Substitutions in a minibinder against an HxlR family regulator

The target is an HxlR family transcriptional regulator from Pseudomonadota.

Target sequence: MTAGQKCPVETTVDVTGGKWKPMIIYRLLDGPRRFGELRRLVGDPSQRSLTMQLRELEADGIVDREVFAEVPPRVEYSLTPFGQTLAPVLIAMRDWGIAFQKRRSQSEACLR

Starting binder sequence: SEYENELAEISEIILEILMQQEEIYKKGEFSDEDMRILSMLHDRYDYYTDKFAEVKKLLEKEQQ

Structure prediction before any mutation:
């Protein structure tokens, strides 16, 4: 196996894949979120899972964690400018998912 | 007023919580204890930010 030879689709899956990372990125497309808010929006992963997923996304340069020195102080997670470029990818995933769900519902309705 | 003092106290608690989060966040690896503390800190953060909003609402009523 030669170093540096990796399909770019595989790279995208490595960075954004899994149950939680696509949902995290998707829910951050609309703007910054607090940890608890994000946890609810993505379907209540364990706090351990969400913490580790966010750290991995930070390490890959997709998500920023920012502390705002206001009263009371606030911590928010947001997409970096580079992370924001994933928007069309996530939208395509959503649109494909919608089509698949509709196809599945039509099949189930026929069996009724 | 009493509410203004309470808001200041809650804000200091929130700052302390976030500083503790930051100290753990600096680490390259999180231990099981670190994760337990972070989980507690997230719960406390949610509680005190809700409490701050509640007391602020009471202060605004007092000042009308």
């Amino acid at each position: 196996m030669t170093a540096g030879q990796k399909c770019p689709v595989e790279t995208t899956v490595d960075v954004t894949g899994g149950k939680w990372k696509p949902m995290i990125i998707y829910r951050l497309l609309d703007g910054p979120r607090r940890f608890g808010e994000l946890r609810r929006l993505v379907g209540d992963p364990s706090q351990r899972s969400l913490t580790m997923q966010l750290r991995e996304l930070e390490a890959d340069g997709i998500v920023d964690r920012e502390v705002f020195a206001e009263v009371p102080p606030r911590v928010e997670y947001s997409l970096t400018p580079f992370g924001q470029t994933l928007a069309p990818v996530l939208i395509a995933m959503r649109d494909w998912g919608i089509a698949f769900q509709k196809r599945r519902s039509q099949s189930e309705a026929c069996l009724r | 007023s009493e509410y203004e003092n309470e808001l200041a106290e809650i804000s200091e608690i929130i700052l302390e919580i976030l500083m503790q989060q930051e100290e753990i966040y600096k680490k390259g690896e999180f231990s099981d204890e670190d994760m337990r503390i972070l989980s507690m800190l997230h719960d406390r953060y949610d509680y005190y930010t809700d409490k701050f909003a509640e007391v602020k609402k009471l202060l605004e009523k007092e000042q009308q």

All structures and binding outcomes here come from computation, not from measurement.

Round 1. If the binder carried Glu22→Met and Phe52→Tyr, would it lose grip on the target? Prediction: Yes, its grip would loosen, so the starting design remains the baseline. Methionine cannot keep the first helix's salt bridge to target Arg65, and tyrosine adds a hydroxyl where the second helix meets target Val71 and Pro72. Either could matter, but the variant cannot be placed reliably.

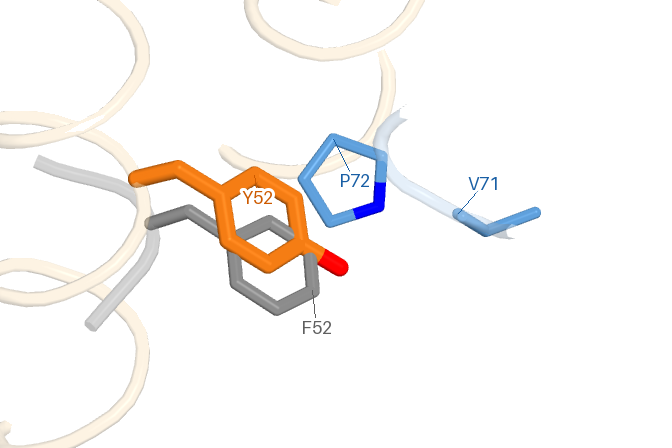
Phe52→Tyr beside target Val71 and Pro72, with the old side chain gray, the new one orange and target residues blue. In every panel, a dashed line is a polar contact in that particular model; the discussion ignores those that don't recur across predictions.

Round 2. Assuming a variant with Tyr25→Phe and Tyr45→Gln were built, would it beat the baseline at binding? Prediction: Probably not; it would fall short. In the baseline, binder Tyr25 hydrogen-bonds to target Tyr77, and binder Tyr45 to the backbone of target Val75. The new contacts are uncertain, and neither substitution can be blamed alone.

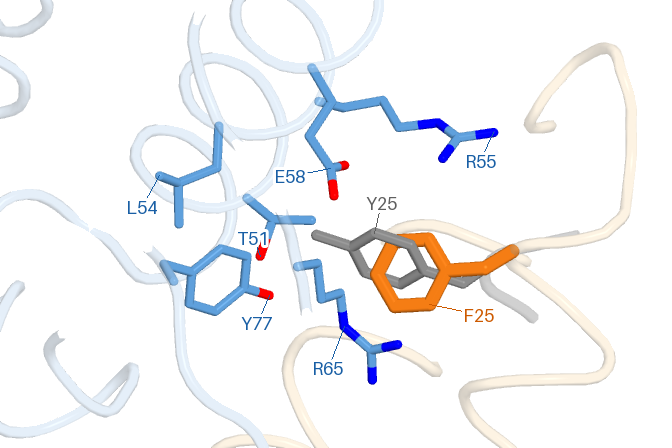
Tyr25→Phe among target Arg55, Glu58, Arg65 and Tyr77.

Round 3. Is Gln21→His with Asp43→Pro an improvement over the baseline? Prediction: No, it's a step backward. The original residues hydrogen-bond to target Arg65 and Gln47, respectively. No dependable model of the complex emerges, though proline, lacking a backbone amide hydrogen, may disrupt the binder's second helix.

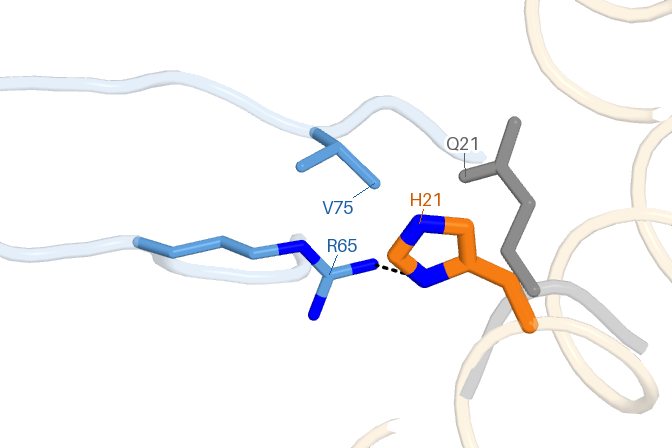
Gln21→His near target Arg65 and Val75.

Round 4. Would Lys27→Met and Asp32→Glu cost the binder some grip? Prediction: Yes, its hold would weaken. Binder Lys27, in the loop between the helices, makes a backbone hydrogen bond to target Arg55, and binder Asp32 pairs with target Arg48. Both interactions remain chemically possible, and without a trustworthy structure the loss goes unexplained.

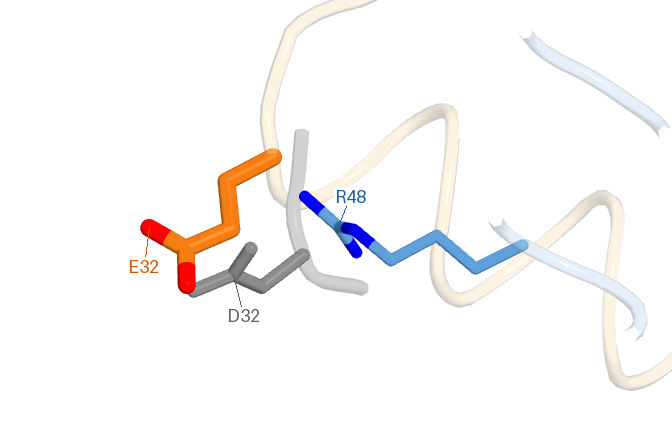
Asp32→Glu beside target Arg48.

Round 5. If built, would a variant with Met35→Trp and Ser39→Gly beat the baseline? Prediction: Most likely, yes, and by a wide margin; it becomes the baseline. On the second helix, tryptophan lies against target Arg48, Thr51 and Met52 as methionine does, and its broad ring may cover this helical patch more fully. Glycine only grazes target Gln47, where serine makes firmer contact. Farther along, binder Thr49 and Asp50 gain a contact and a salt bridge, respectively, with target Arg34.

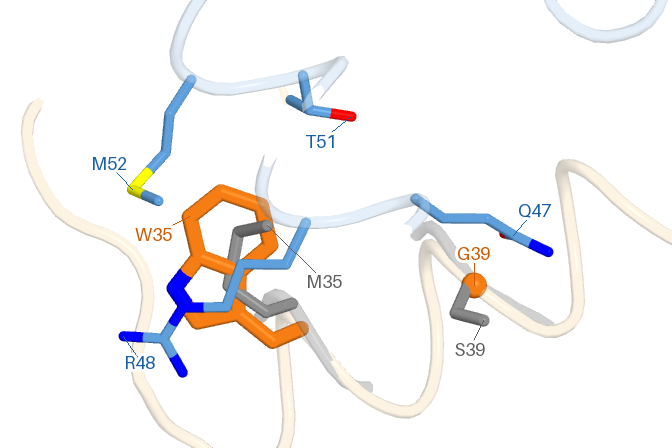
Met35→Trp and Ser39→Gly with target Gln47, Arg48, Thr51 and Met52.

Round 6. Does Glu22→Thr with Lys27→Asn improve on the baseline? Prediction: No, it's a long step backward. Short, neutral threonine cannot form the salt bridge to target Arg65, and asparagine might alter the loop beside target Arg55. Both are inferences, since the variant's placement is unresolved.

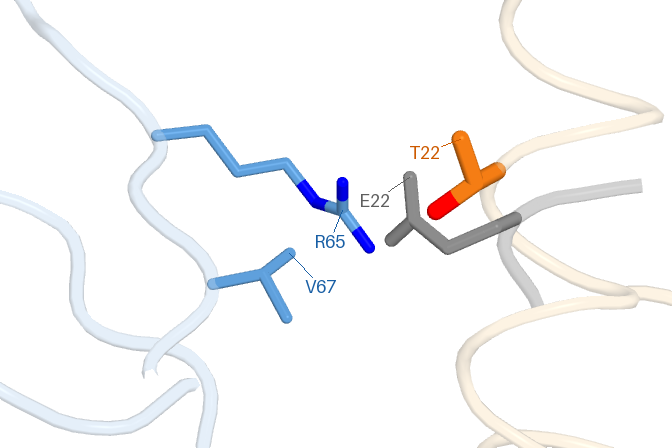
Glu22→Thr near target Arg65 and Val67.

Round 7. If Phe30→Ile and Phe52→Val were made, would the binder lose grip? Prediction: Yes, its grip would loosen sharply. The two rings rest on target Arg55 and Pro72, respectively. Smaller, branched side chains may not reach these surfaces, although no reliable structure shows this.

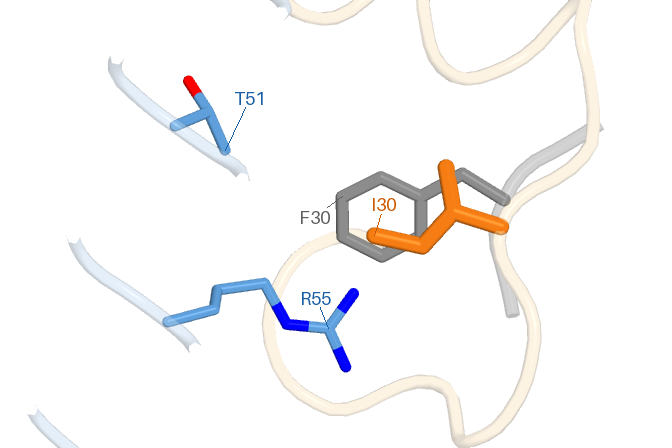
Phe30→Ile beside target Thr51 and Arg55.

Round 8. Would a binder built with Trp35→Asp and Asp50→Glu beat the baseline? Prediction: Probably not; it would fall far short. A small carboxylate replaces the ring covering target Arg48, Thr51 and Met52, while the acid paired with target Arg34 grows longer. Lost nonpolar contact is a plausible cause, but the bound arrangement is uncertain.

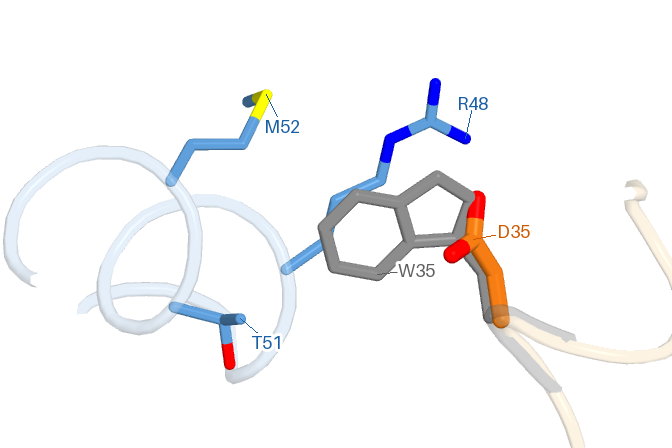
Trp35→Asp, overlaid on the baseline's pose, with target Arg48, Thr51 and Met52.

Round 9. Is Asp32→Ala with Leu38→Ala an improvement? Prediction: No, it's a major setback. Neither alanine keeps a lasting contact with the target, so the second helix gives up a salt bridge to target Arg48 and a light touch on target Gln47 and Thr51. Binder Thr49 also leaves target Arg34. A new hydrogen bond from binder His42 to target Thr51 apparently cannot compensate.

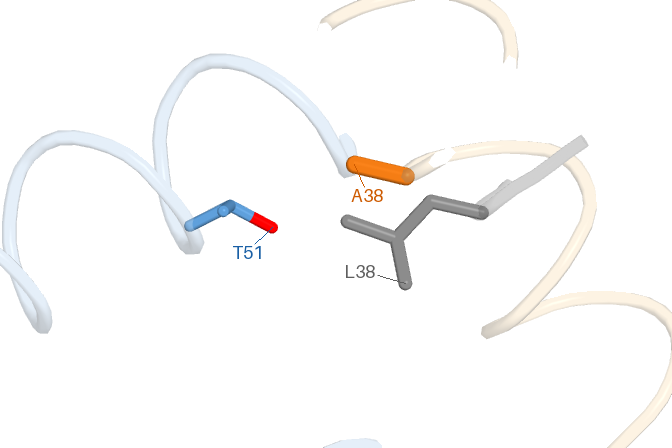
Leu38→Ala near target Thr51.

Round 10. With Trp35→Glu and Phe52→Tyr, would the binder lose its grip? Prediction: Yes, much of it. The new contacts cannot be assigned with confidence. As in round 8, an acid may be a poor replacement for the ring against target Thr51 and Met52, even with target Arg48 nearby, though the change beside target Pro72 could contribute.

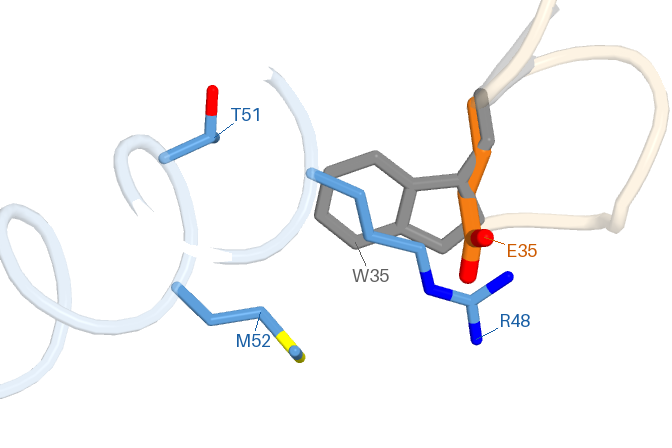
Trp35→Glu, overlaid on the baseline's pose, with target Arg48, Thr51 and Met52.

Round 11. Assuming Ile14→Val and Phe30→Tyr were introduced, would the variant beat the baseline? Prediction: Probably not; it would fall short. Valine still touches target Pro72 and Pro73, and tyrosine trades packing against target Arg55 for a hydrogen bond. Binder Tyr25 and Lys27 lose their backbone bonds to that arginine, which may outweigh gains along the second helix.

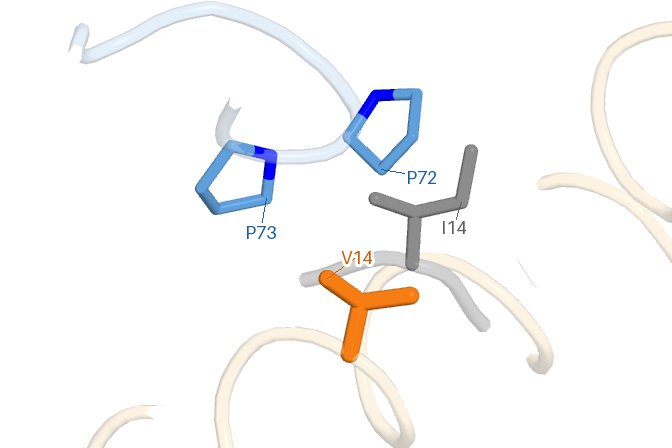
Ile14→Val beside target Pro72 and Pro73.

Round 12. Is Gln21→Met with Asp46→Asn better than the baseline? Prediction: No, it's a step backward. Binder position 21 stays in marginal contact, while asparagine gives up a salt bridge to target Arg40 and merely brushes target Gly36. Binder Thr49 and Asp50 also lose target Arg34, suggesting that this positive patch favors an acidic partner.

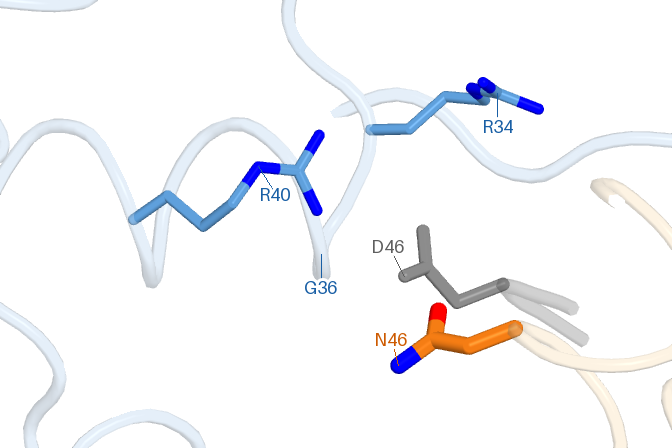
Asp46→Asn near target Arg34, Gly36 and Arg40.

Round 13. If Ile14→Leu and Leu15→Phe were made, would the grip loosen? Prediction: No, it stays about the same, and the baseline is kept. Both new side chains lean on target Pro73, although binder position 14 loses target Pro72. This target loop seems to accept several nonpolar shapes.

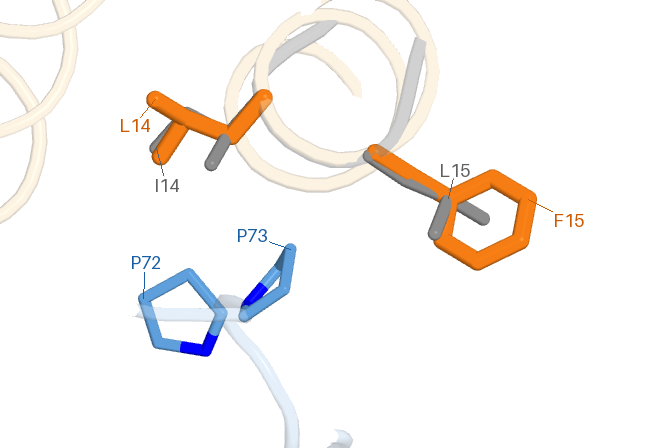
Ile14→Leu and Leu15→Phe with target Pro72 and Pro73.

Round 14. Would a variant carrying Ser11→Tyr and His42→Val outdo the baseline? Prediction: Probably not; it would trail far behind. Tyrosine extends serine's contact with target Pro72 to Val71 and Pro73, and valine keeps target Phe35 while adding Gln47. However, binder Leu18 loses target Arg74 and Val75, and binder Asp43 loses its hydrogen bond to target Gln47. The local gains may come at the expense of the overall fit.

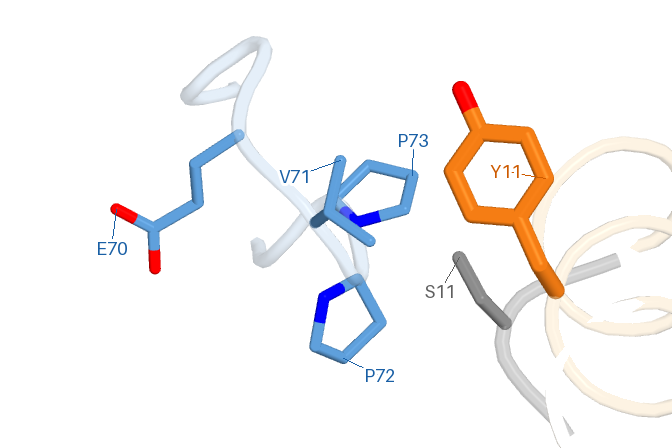
Ser11→Tyr beside target Glu70, Val71, Pro72 and Pro73.

Round 15. Is Gln21→Tyr with Lys27→Asp an improvement? Prediction: No, it's a step back. Tyrosine meets target Arg65 more fully than glutamine, and aspartate preserves the backbone bond to target Arg55. The cost may lie farther away, where binder Thr49 and Asp50 let go of target Arg34.

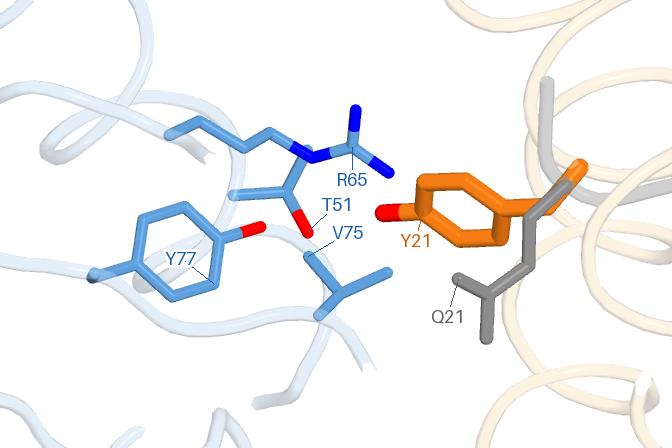
Gln21→Tyr among target Thr51, Arg65, Val75 and Tyr77.

Round 16. If the binder had Gln21→Tyr and Glu22→Leu, would it lose grip? Prediction: Yes, its grip would loosen greatly. Tyrosine lies against target Arg65 and hydrogen-bonds to target Tyr77, but leucine only skims target Arg65 and Val67. The missing salt bridge is a likely cause, consistent with rounds 1 and 6.

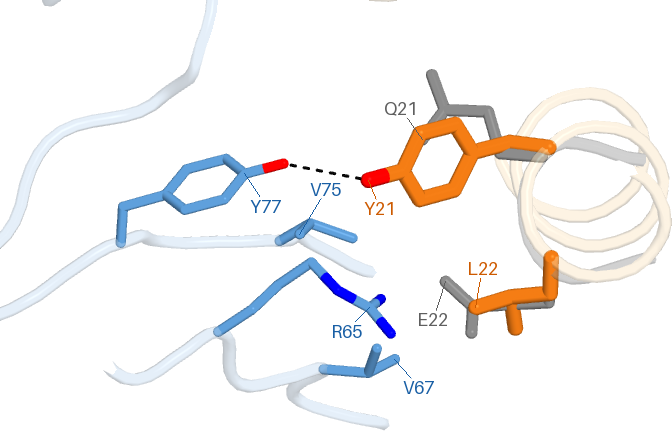
Gln21→Tyr and Glu22→Leu with target Arg65, Val67, Val75 and Tyr77.

Round 17. Assuming a variant with Ser11→Asn and Leu18→Ile were built, would it beat the baseline? Prediction: Most likely, yes, and both substitutions carry forward. Asparagine exchanges serine's contact with target Pro72 for glancing ones along that loop. Isoleucine keeps target Pro73 and Val75 and swaps Arg74 for Val67, while binder Tyr45 and Phe52 settle against target Val75 and Val71, respectively. A better nonpolar fit around these valines may explain the gain.

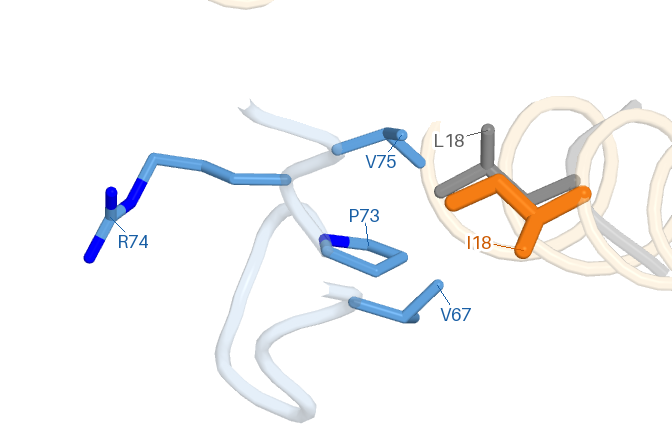
Leu18→Ile among target Val67, Pro73, Arg74 and Val75.

Round 18. Is Ile14→Leu with His42→Tyr an improvement over the baseline? Prediction: Yes, an improvement, and it becomes the baseline. Leucine stays on target Pro73. Tyrosine retains histidine's contact with target Phe35, adds target Gln47 and hydrogen-bonds to target Thr51, although binder Asp32 loses its salt bridge to target Arg48. Tyrosine's longer reach plausibly helps, but neither substitution is tested alone.

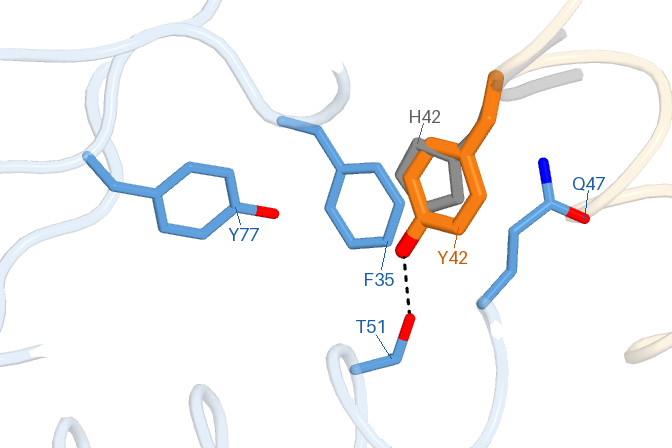
His42→Tyr among target Phe35, Gln47, Thr51 and Tyr77.

Round 19. If Tyr25→Phe and Gly39→Ser were made, would the binder lose grip? Prediction: No, its grip stays about the same, so the baseline stands. Phenylalanine loses the hydrogen bond to target Glu58 but keeps contact with target Arg55 and Arg65. Serine hydrogen-bonds to target Gln47, as glycine does through its backbone. Unless the effects cancel, neither the tyrosine hydroxyl nor the glycine seems essential.

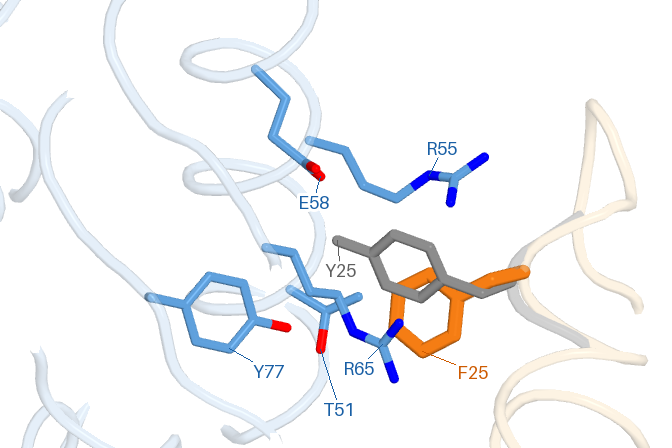
Tyr25→Phe among target Thr51, Arg55, Glu58, Arg65 and Tyr77.

The best design overall comes from round 18 and is predicted to bind far better than the start. It carries Ser11→Asn, Ile14→Leu, Leu18→Ile, Met35→Trp, Ser39→Gly and His42→Tyr.

Final binder sequence: SEYENELAEINEILLEIIMQQEEIYKKGEFSDEDWRILGMLYDRYDYYTDKFAEVKKLLEKEQQ

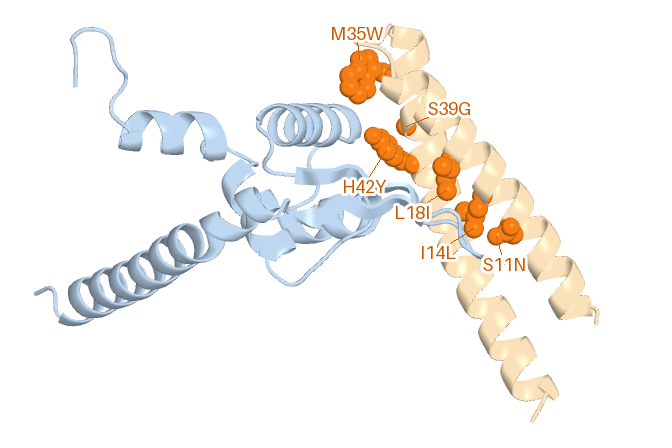
The final complex, with the target pale blue, the binder pale orange and side chains that differ from the start as orange spheres.

What does this target want from a binder? The predictions favor nonpolar side chains at binder positions 14, 15, 18 and 52, against the valines and prolines running from target Val67 to Val75. They favor tryptophan at binder position 35 over target Arg48, Thr51 and Met52, and tyrosine at binder position 42, reaching target Phe35, Gln47 and Thr51. Rings at binder positions 25 and 30 rest on target Arg55, and binder Tyr45 bonds to the backbone of target Val75. Acids complete the interface, with binder Glu22 facing target Arg65, and binder Asp46 and Asp50 facing the patch formed by target Arg34 and Arg40.

Because the substitutions come in pairs, advice on any single position is an inference. The predictions argue against removing the charge at binder position 22 or 46, placing an acid at 35 or a proline at 43, and shrinking the side chains at 30 and 52 or at 32 and 38. They also disfavor changes that add a local contact while loosening the hold on target Arg34, Arg55 or Val75.